Client: What is the target, and where does the binder sit?

Consultant: It is a Bacillus group-specific protein, possibly just one domain. The site spans strands, loops and a helix, mixing aromatic and charged side chains. Whatever I say about structures or binding comes from computation, not measurement.

Client: The target sequence is MRIVLAKEKNLFEVNELIKKINLNVEEYNWVISDVTLTMLHDRKNQSHSEVMPNYTDFLFLKGEHFKKFLHDYSYSFIFAVLTALPRHVEHLNISSIPQIEENERYWNVNYTPVIPQAVFEIGFFDSTDVIFTGDQNILSEFRKKADFISFEEYLQTP

The starting minibinder, 85 residues long, is SEEEEELKEEIKYYMSMVRYNKDILESTSYAAMRRETLEELLEFFEEVLEEFKEIIEEFPSLKERIKELLEAAEELIELLKEKLK

Predicted starting complex, target first:
Amino acid sequence: MRIVLAKEKNLFEVNELIKKINLNVEEYNWVISDVTLTMLHDRKNQSHSEVMPNYTDFLFLKGEHFKKFLHDYSYSFIFAVLTALPRHVEHLNISSIPQIEENERYWNVNYTPVIPQAVFEIGFFDSTDVIFTGDQNILSEFRKKADFISFEEYLQTP
Amino acid sequence: SEEEEELKEEIKYYMSMVRYNKDILESTSYAAMRRETLEELLEFFEEVLEEFKEIIEEFPSLKERIKELLEAAEELIELLKEKLK
Repeated sequence: MRIVLAKEKNLFEVNELIKKINLNVEEYNWVISDVTLTMLHDRKNQSHSEVMPNYTDFLFLKGEHFKKFLHDYSYSFIFAVLTALPRHVEHLNISSIPQIEENERYWNVNYTPVIPQAVFEIGFFDSTDVIFTGDQNILSEFRKKADFISFEEYLQTP
Repeated sequence: SEEEEELKEEIKYYMSMVRYNKDILESTSYAAMRRETLEELLEFFEEVLEEFKEIIEEFPSLKERIKELLEAAEELIELLKEKLK
């Protein structure tokens, strides 16, 4: 299943997205890849930083650690892929890194998450669009919380 | 002074970078942080450390803030060196 929040000015900030769809990040472990940030805000230091490693590779975070990062920092993505994994997945051998930027396969109607154990992916595209790909039951619950359109409808939008 | 206010903001900027990178290195179980990435971070923070060691005496009013940054940067540099071994 693929659904999209298109042209949402505030949802490329990760905390606002999570709140809107009532996502409990601790229910999953996470792979974070293909990251391009607009801004990172450090809430404890009340400062902004643009100097982050461009994580062209990936980061694996347990759900409690990702929750702590979202509490301490505010993330605004231009591009990113967040891949949700079952909590029992603690060790990965990733042969393909999830990617949205400059990836024609991502836009194929038959695209599925590249990590075999993934429950769903969240793709942040060009600071405006958020694409969910994955489990129909989980994505159907998110769809009740916001004005998603189908991926097919999104591809027809100019 | 205006120069001192600009330096305060610069100290906060670098402190956030130090804190963020330390948190990342301590929290991720599997970082595909290649050796090259760790070496780039190490070089960057070593340059930050040297820059602020040179200017700490020029700004007595900011000495404690700069000292805090130096201490945090040294901790991160030590962690990076441990990861590179």

Mutations refer to the binder. What does p.Tyr13Gln + p.Arg34Tyr do?

Consultant: Predicted affinity is essentially unchanged. In the first helix, Gln13 only grazes target Ser49, where tyrosine rested. Loop residue 34 trades its salt bridge with target Asp57 for a hydrogen bond to the Phe58 backbone, which may compensate. Neither mutation is kept.

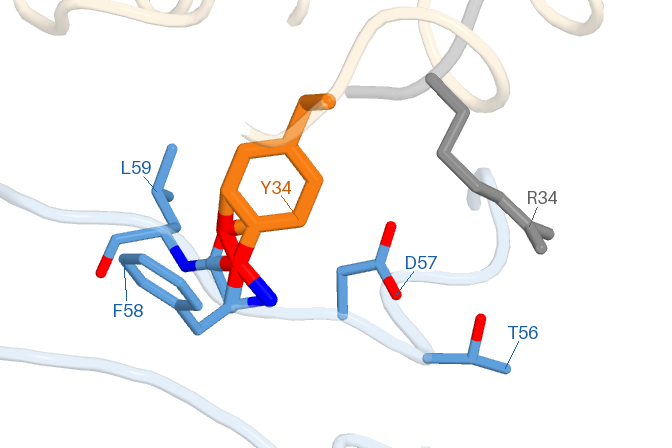
Mutation p.Arg34Tyr near target Asp57 and Phe58, with the old side chain gray, the new one orange and target residues blue. Throughout, dashed lines are the polar contacts of just the one model drawn; some don't hold up in repeat predictions, and the text doesn't count them.

Client: How about p.Tyr30Arg + p.Leu41Asp?

Consultant: Predicted affinity holds level. Loop residue 30 loses its contact and backbone hydrogen bond with target Phe60, while Asp41, in the second helix, gains a hydrogen bond to target Tyr55. The binder shifts, gains and losses apparently cancel, and the starting design stays.

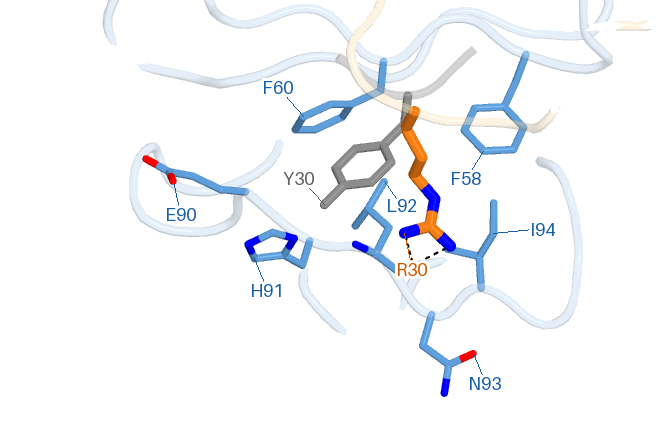
Mutation p.Tyr30Arg with target Phe58 and Phe60.

Client: And p.Ile24Glu + p.Tyr30Thr + p.Met33Ile?

Consultant: This candidate is expected to be a far weaker binder, with no reliable placement on the target. Ile24 originally lies against target Leu59 and Phe69, Tyr30 against Phe60, and Met33 against Tyr55 and Leu59. A charge in the greasy patch around Ile24 is plausibly costly, though any of the mutations could contribute.

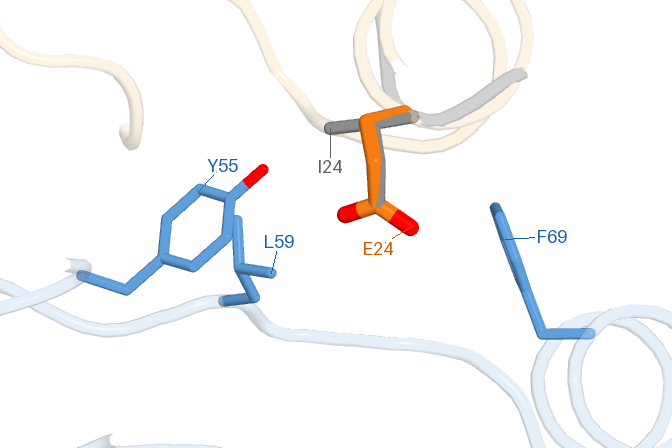
Mutation p.Ile24Glu laid onto the earlier pose, beside target Tyr55, Leu59 and Phe69.

Client: What happens with p.Asp23Asn + p.Ser29Pro + p.Arg34Leu?

Consultant: Predicted affinity decreases sharply, and the binding geometry becomes uncertain. In the starting design, Asp23 hydrogen-bonds to target Tyr73, Ser29 skims Phe60, and Arg34 pairs with Asp57. The candidate removes both charges and constrains the loop with proline; I cannot separate those effects.

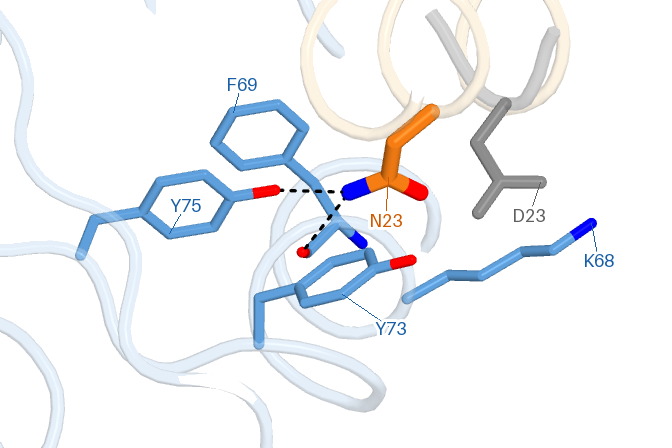
Mutation p.Asp23Asn near target Lys68, Phe69 and Tyr73.

Client: What about p.Asn21Arg + p.Tyr30Gln + p.Arg34Gln?

Consultant: Expected binding is about the same. Arg21 brushes target Tyr55, where asparagine had no steady contact. Gln30 preserves the backbone bond to target Phe60, and Gln34 replaces the Asp57 salt bridge with a backbone hydrogen bond. These loop side chains seem replaceable, but nothing is carried forward.

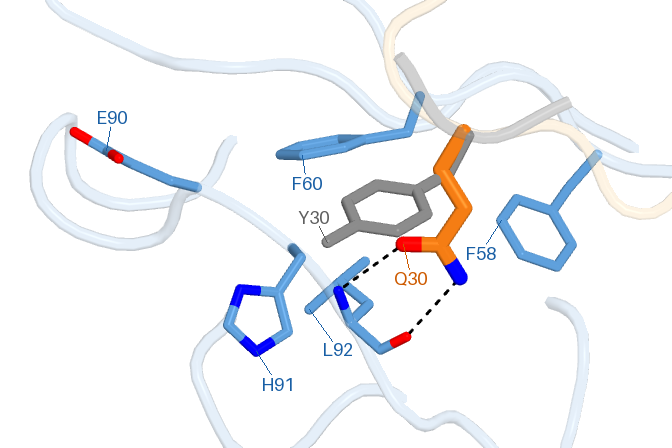
Mutation p.Tyr30Gln with target Phe58, Phe60 and Leu92.

Client: Does p.Asp23Glu + p.Leu41Glu change anything?

Consultant: Predicted affinity hardly moves. Glu23 remains acidic and, like aspartate, touches target Phe69 and hydrogen-bonds to Tyr73. Residue 41 has no lasting contact either way. Elsewhere, binder Tyr20 gains a hydrogen bond to target Tyr75, while Arg19 loses its salt bridge with Asp42. The starting design remains the reference.

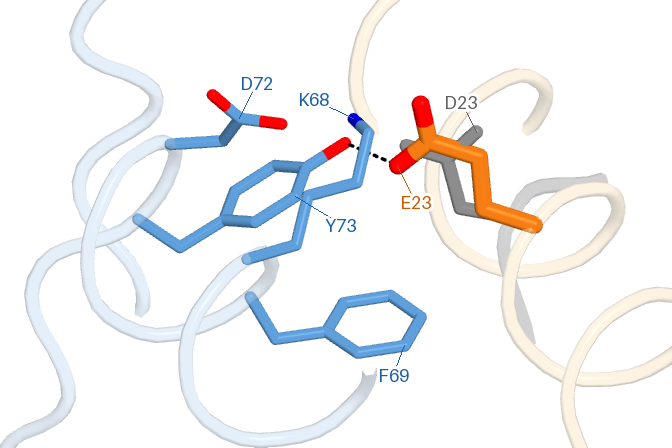
Mutation p.Asp23Glu near target Phe69, Asp72 and Tyr73.

Client: How does p.Ser16Thr + p.Tyr20Trp + p.Ser27Tyr fare?

Consultant: It is expected to be a stronger binder and becomes the best design so far. All three lie in the first helix. Thr16 retains hydrogen bonds to target Asp42 and Ser47. Trp20 still meets target Leu40 and Tyr73, exchanging Phe69 and Tyr75 for Met52, Pro53 and Tyr55. Tyr27 adds target Lys68 to serine's neighbors, His65 and Phe69. Larger rings probably cover more nonpolar surface, though the credit belongs to the set.

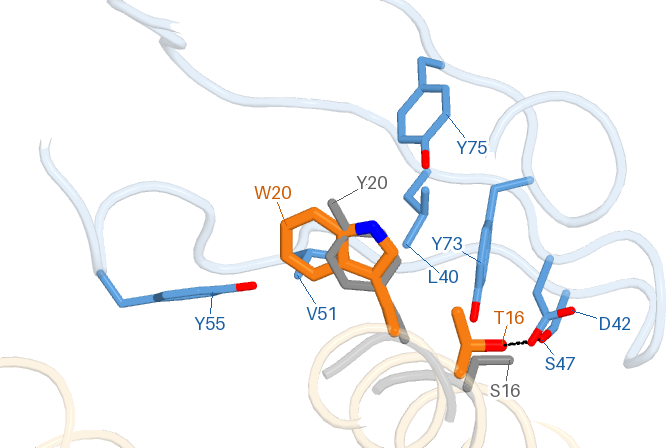
Mutations p.Tyr20Trp and p.Ser16Thr among target Leu40, Asp42, Ser47, Tyr55 and Tyr73.

Client: Building on that, what does p.Met33Gln do?

Consultant: Predicted affinity stays much the same, so methionine remains. It rests on target Tyr55 and Thr56, whereas the more polar glutamine scarcely reaches Tyr55. New interactions elsewhere, including a salt bridge from binder Asp23 to target Lys68, may offset that loss.

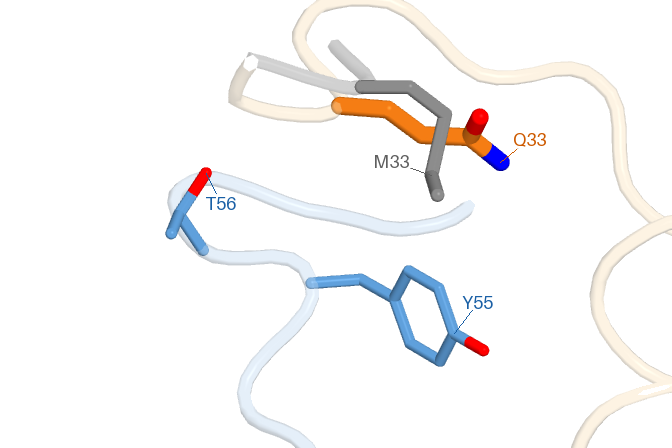
Mutation p.Met33Gln beside target Tyr55 and Thr56.

Client: And p.Arg19Val + p.Asp23Met?

Consultant: A much weaker binder is expected, and no dependable arrangement emerges. Valine cannot reproduce Arg19's salt bridge with target Asp42, and methionine is a poor substitute for Asp23 in hydrogen bonding to Tyr73. Stripping both polar groups probably hurts, though their shares are unknown.

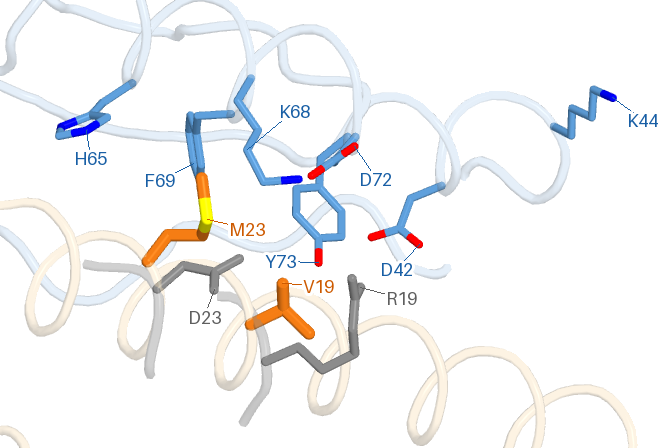
Mutations p.Asp23Met and p.Arg19Val near target Asp42, Lys44, Phe69 and Tyr73.

Client: What about p.Ala32Ser?

Consultant: There is no appreciable change in predicted affinity. Serine settles against target Phe58, which alanine only grazes, but binder Thr28 loses contact with target Leu59. This looks like an even trade in the loop, and alanine stays.

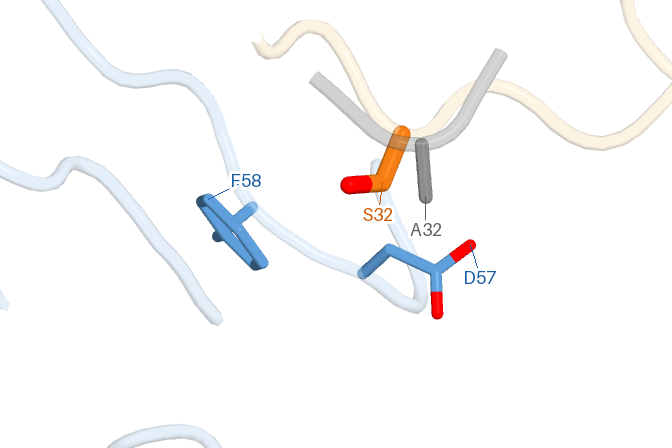
Mutation p.Ala32Ser beside target Asp57 and Phe58.

Client: How about p.Thr16Gln + p.Thr28Pro + p.Thr37Gln?

Consultant: Predicted affinity decreases steeply, leaving no trustworthy model of the complex. Each threonine makes hydrogen bonds to the target: Thr16 to Asp42 and Ser47, Thr28 to the Phe60 backbone, and Thr37 to the Tyr55 backbone. Glutamine may be too long at 16, and proline cannot donate a hydrogen bond at 28, but neither is tested alone.

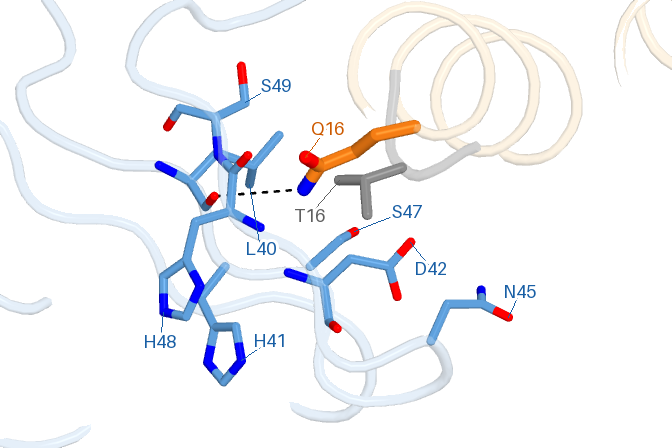
Mutation p.Thr16Gln near target Asp42, Asn45 and Ser47.

Client: What comes of p.Thr28Asn + p.Ala32Tyr?

Consultant: Predicted affinity increases, making this the best design so far. Asn28 keeps threonine's contact with target Leu59 and its bond to the Phe60 backbone, while Tyr32 merely brushes target Thr56. Those contacts explain little. The benefit may be indirect, since binder Trp20 regains target Phe69 and binder Asn21 hydrogen-bonds to target Tyr55.

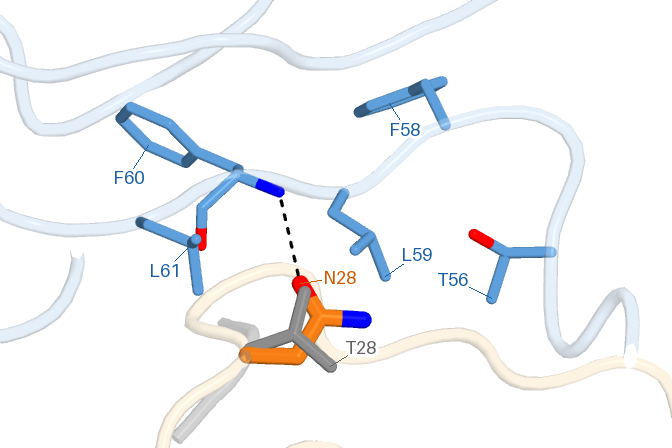
Mutation p.Thr28Asn with target Leu59 and Phe60.

Client: From there, what does p.Asn28Gln do?

Consultant: This is expected to be a weaker binder, so asparagine stays. Glutamine still touches target Leu59 but loses the hydrogen bond to the Phe60 backbone. Binder Arg34 also loses its backbone bond with target Tyr55. Since threonine and asparagine both bond to Phe60, glutamine's extra carbon probably misplaces its amide.

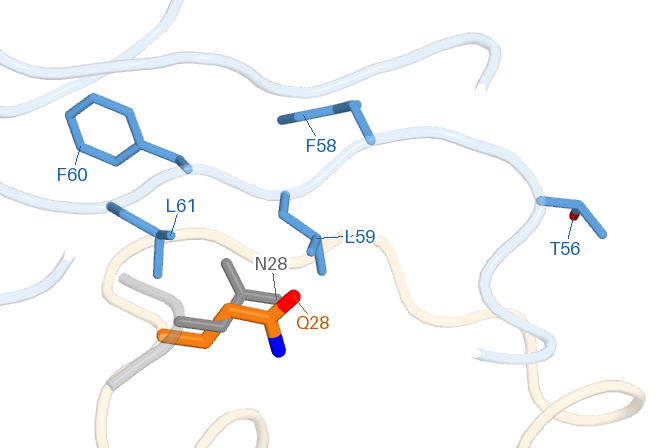
Mutation p.Asn28Gln with target Leu59 and Phe60.

Client: And p.Tyr13Arg + p.Asp23Ile + p.Asn28Pro?

Consultant: The decrease in predicted affinity is large, and the binder's position is unresolved. Beforehand, Tyr13 touches target Ser49, Asp23 bonds to Lys68 and Tyr73, and Asn28 to the Phe60 backbone. Neither isoleucine nor proline can supply those side-chain bonds. That fits earlier losses involving positions 23 and 28, without isolating either.

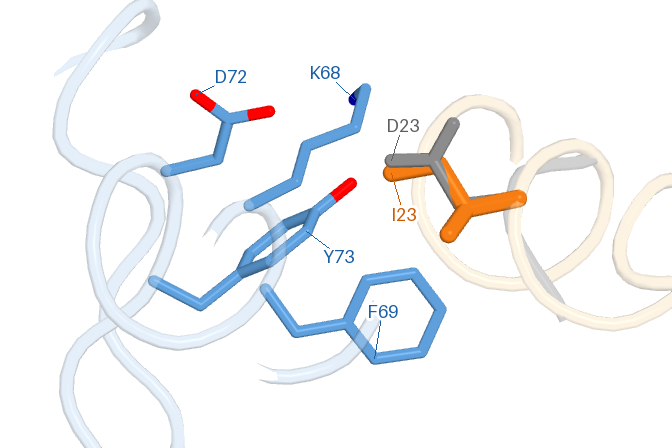
Mutation p.Asp23Ile laid onto the earlier pose, near target Lys68, Asp72 and Tyr73.

Client: What about p.Trp20Phe + p.Tyr27Leu + p.Tyr30Gln?

Consultant: Predicted affinity decreases, and the set is dropped. Phe20 keeps most of tryptophan's neighbors but loses target Met52, Leu27 loses target Lys68, and residue 30 moves from target Phe58 to Lys62 and His65. The binder shifts, breaking Thr16's hydrogen bond to target Asp42. Gln30 appeared in a neutral candidate earlier, so I suspect the smaller side chains at 20 and 27.

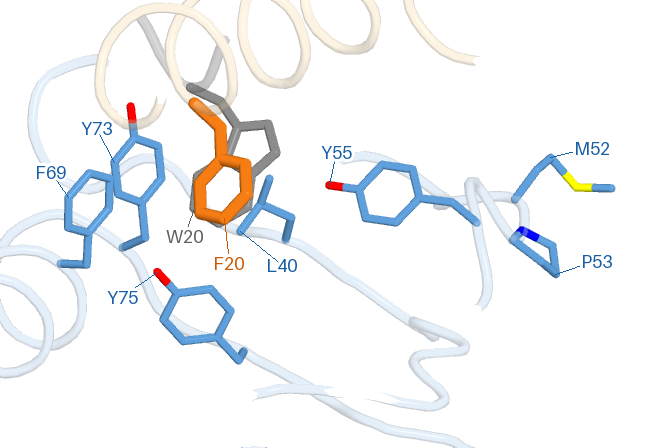
Mutation p.Trp20Phe among target Leu40, Met52, Phe69, Tyr73 and Tyr75.

Client: What does p.Thr37Pro do?

Consultant: A stronger binder is expected, and proline is kept. It gives up threonine's hydrogen bond, by now to the target Asn54 backbone, but still lies against Asn54 and Tyr55. Binder Trp20 gains hydrogen bonds to the backbone of target Glu50 and Val51. Proline may stiffen this early part of the second helix and adjust the fit, though local contacts alone do not explain the gain.

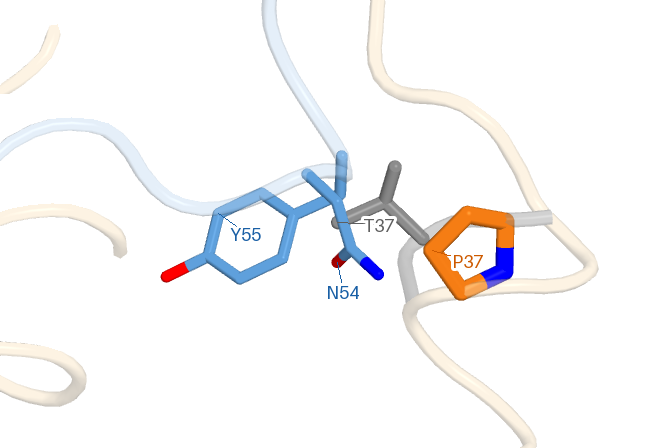
Mutation p.Thr37Pro beside target Asn54 and Tyr55.

Client: Which design is best overall?

Consultant: The one carrying p.Ser16Thr + p.Tyr20Trp + p.Ser27Tyr + p.Thr28Asn + p.Ala32Tyr + p.Thr37Pro. Its modelled interface is confident, and its predicted affinity is far above the start's. Its sequence is SEEEEELKEEIKYYMTMVRWNKDILEYNSYAYMRREPLEELLEFFEEVLEEFKEIIEEFPSLKERIKELLEAAEELIELLKEKLK

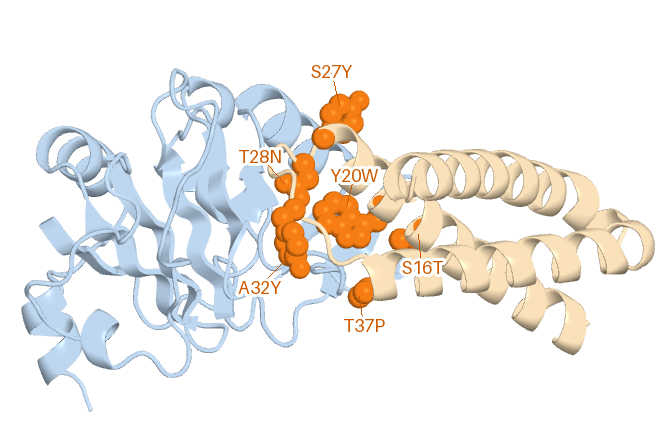
The final complex, with the target pale blue, the binder pale orange and side chains differing from the start as orange spheres.

Client: So what does this target want from a binder?

Consultant: The predictions favor a first helix with large aromatics: Trp20 among target Leu40, Val51, Leu59, Phe69, Tyr73 and Tyr75, and Tyr27 against His65, Lys68 and Phe69. Hydrophobic Ile24 sits between them. Around that core, they favor a small hydroxyl side chain at 16 and arginine at 19 for target Asp42, and an acid at 23 for Lys68 and Tyr73. Much of this rests on combined mutations.

Single mutations support asparagine over glutamine at 28, for the target Phe60 backbone, and proline at 37, beside target Tyr55. Binder positions 13, 30, 32, 33, 34 and 41 appear more forgiving. The predictions argue against charge at 24, removing the acid at 23, proline at 28, and shrinking the aromatics at 20 and 27.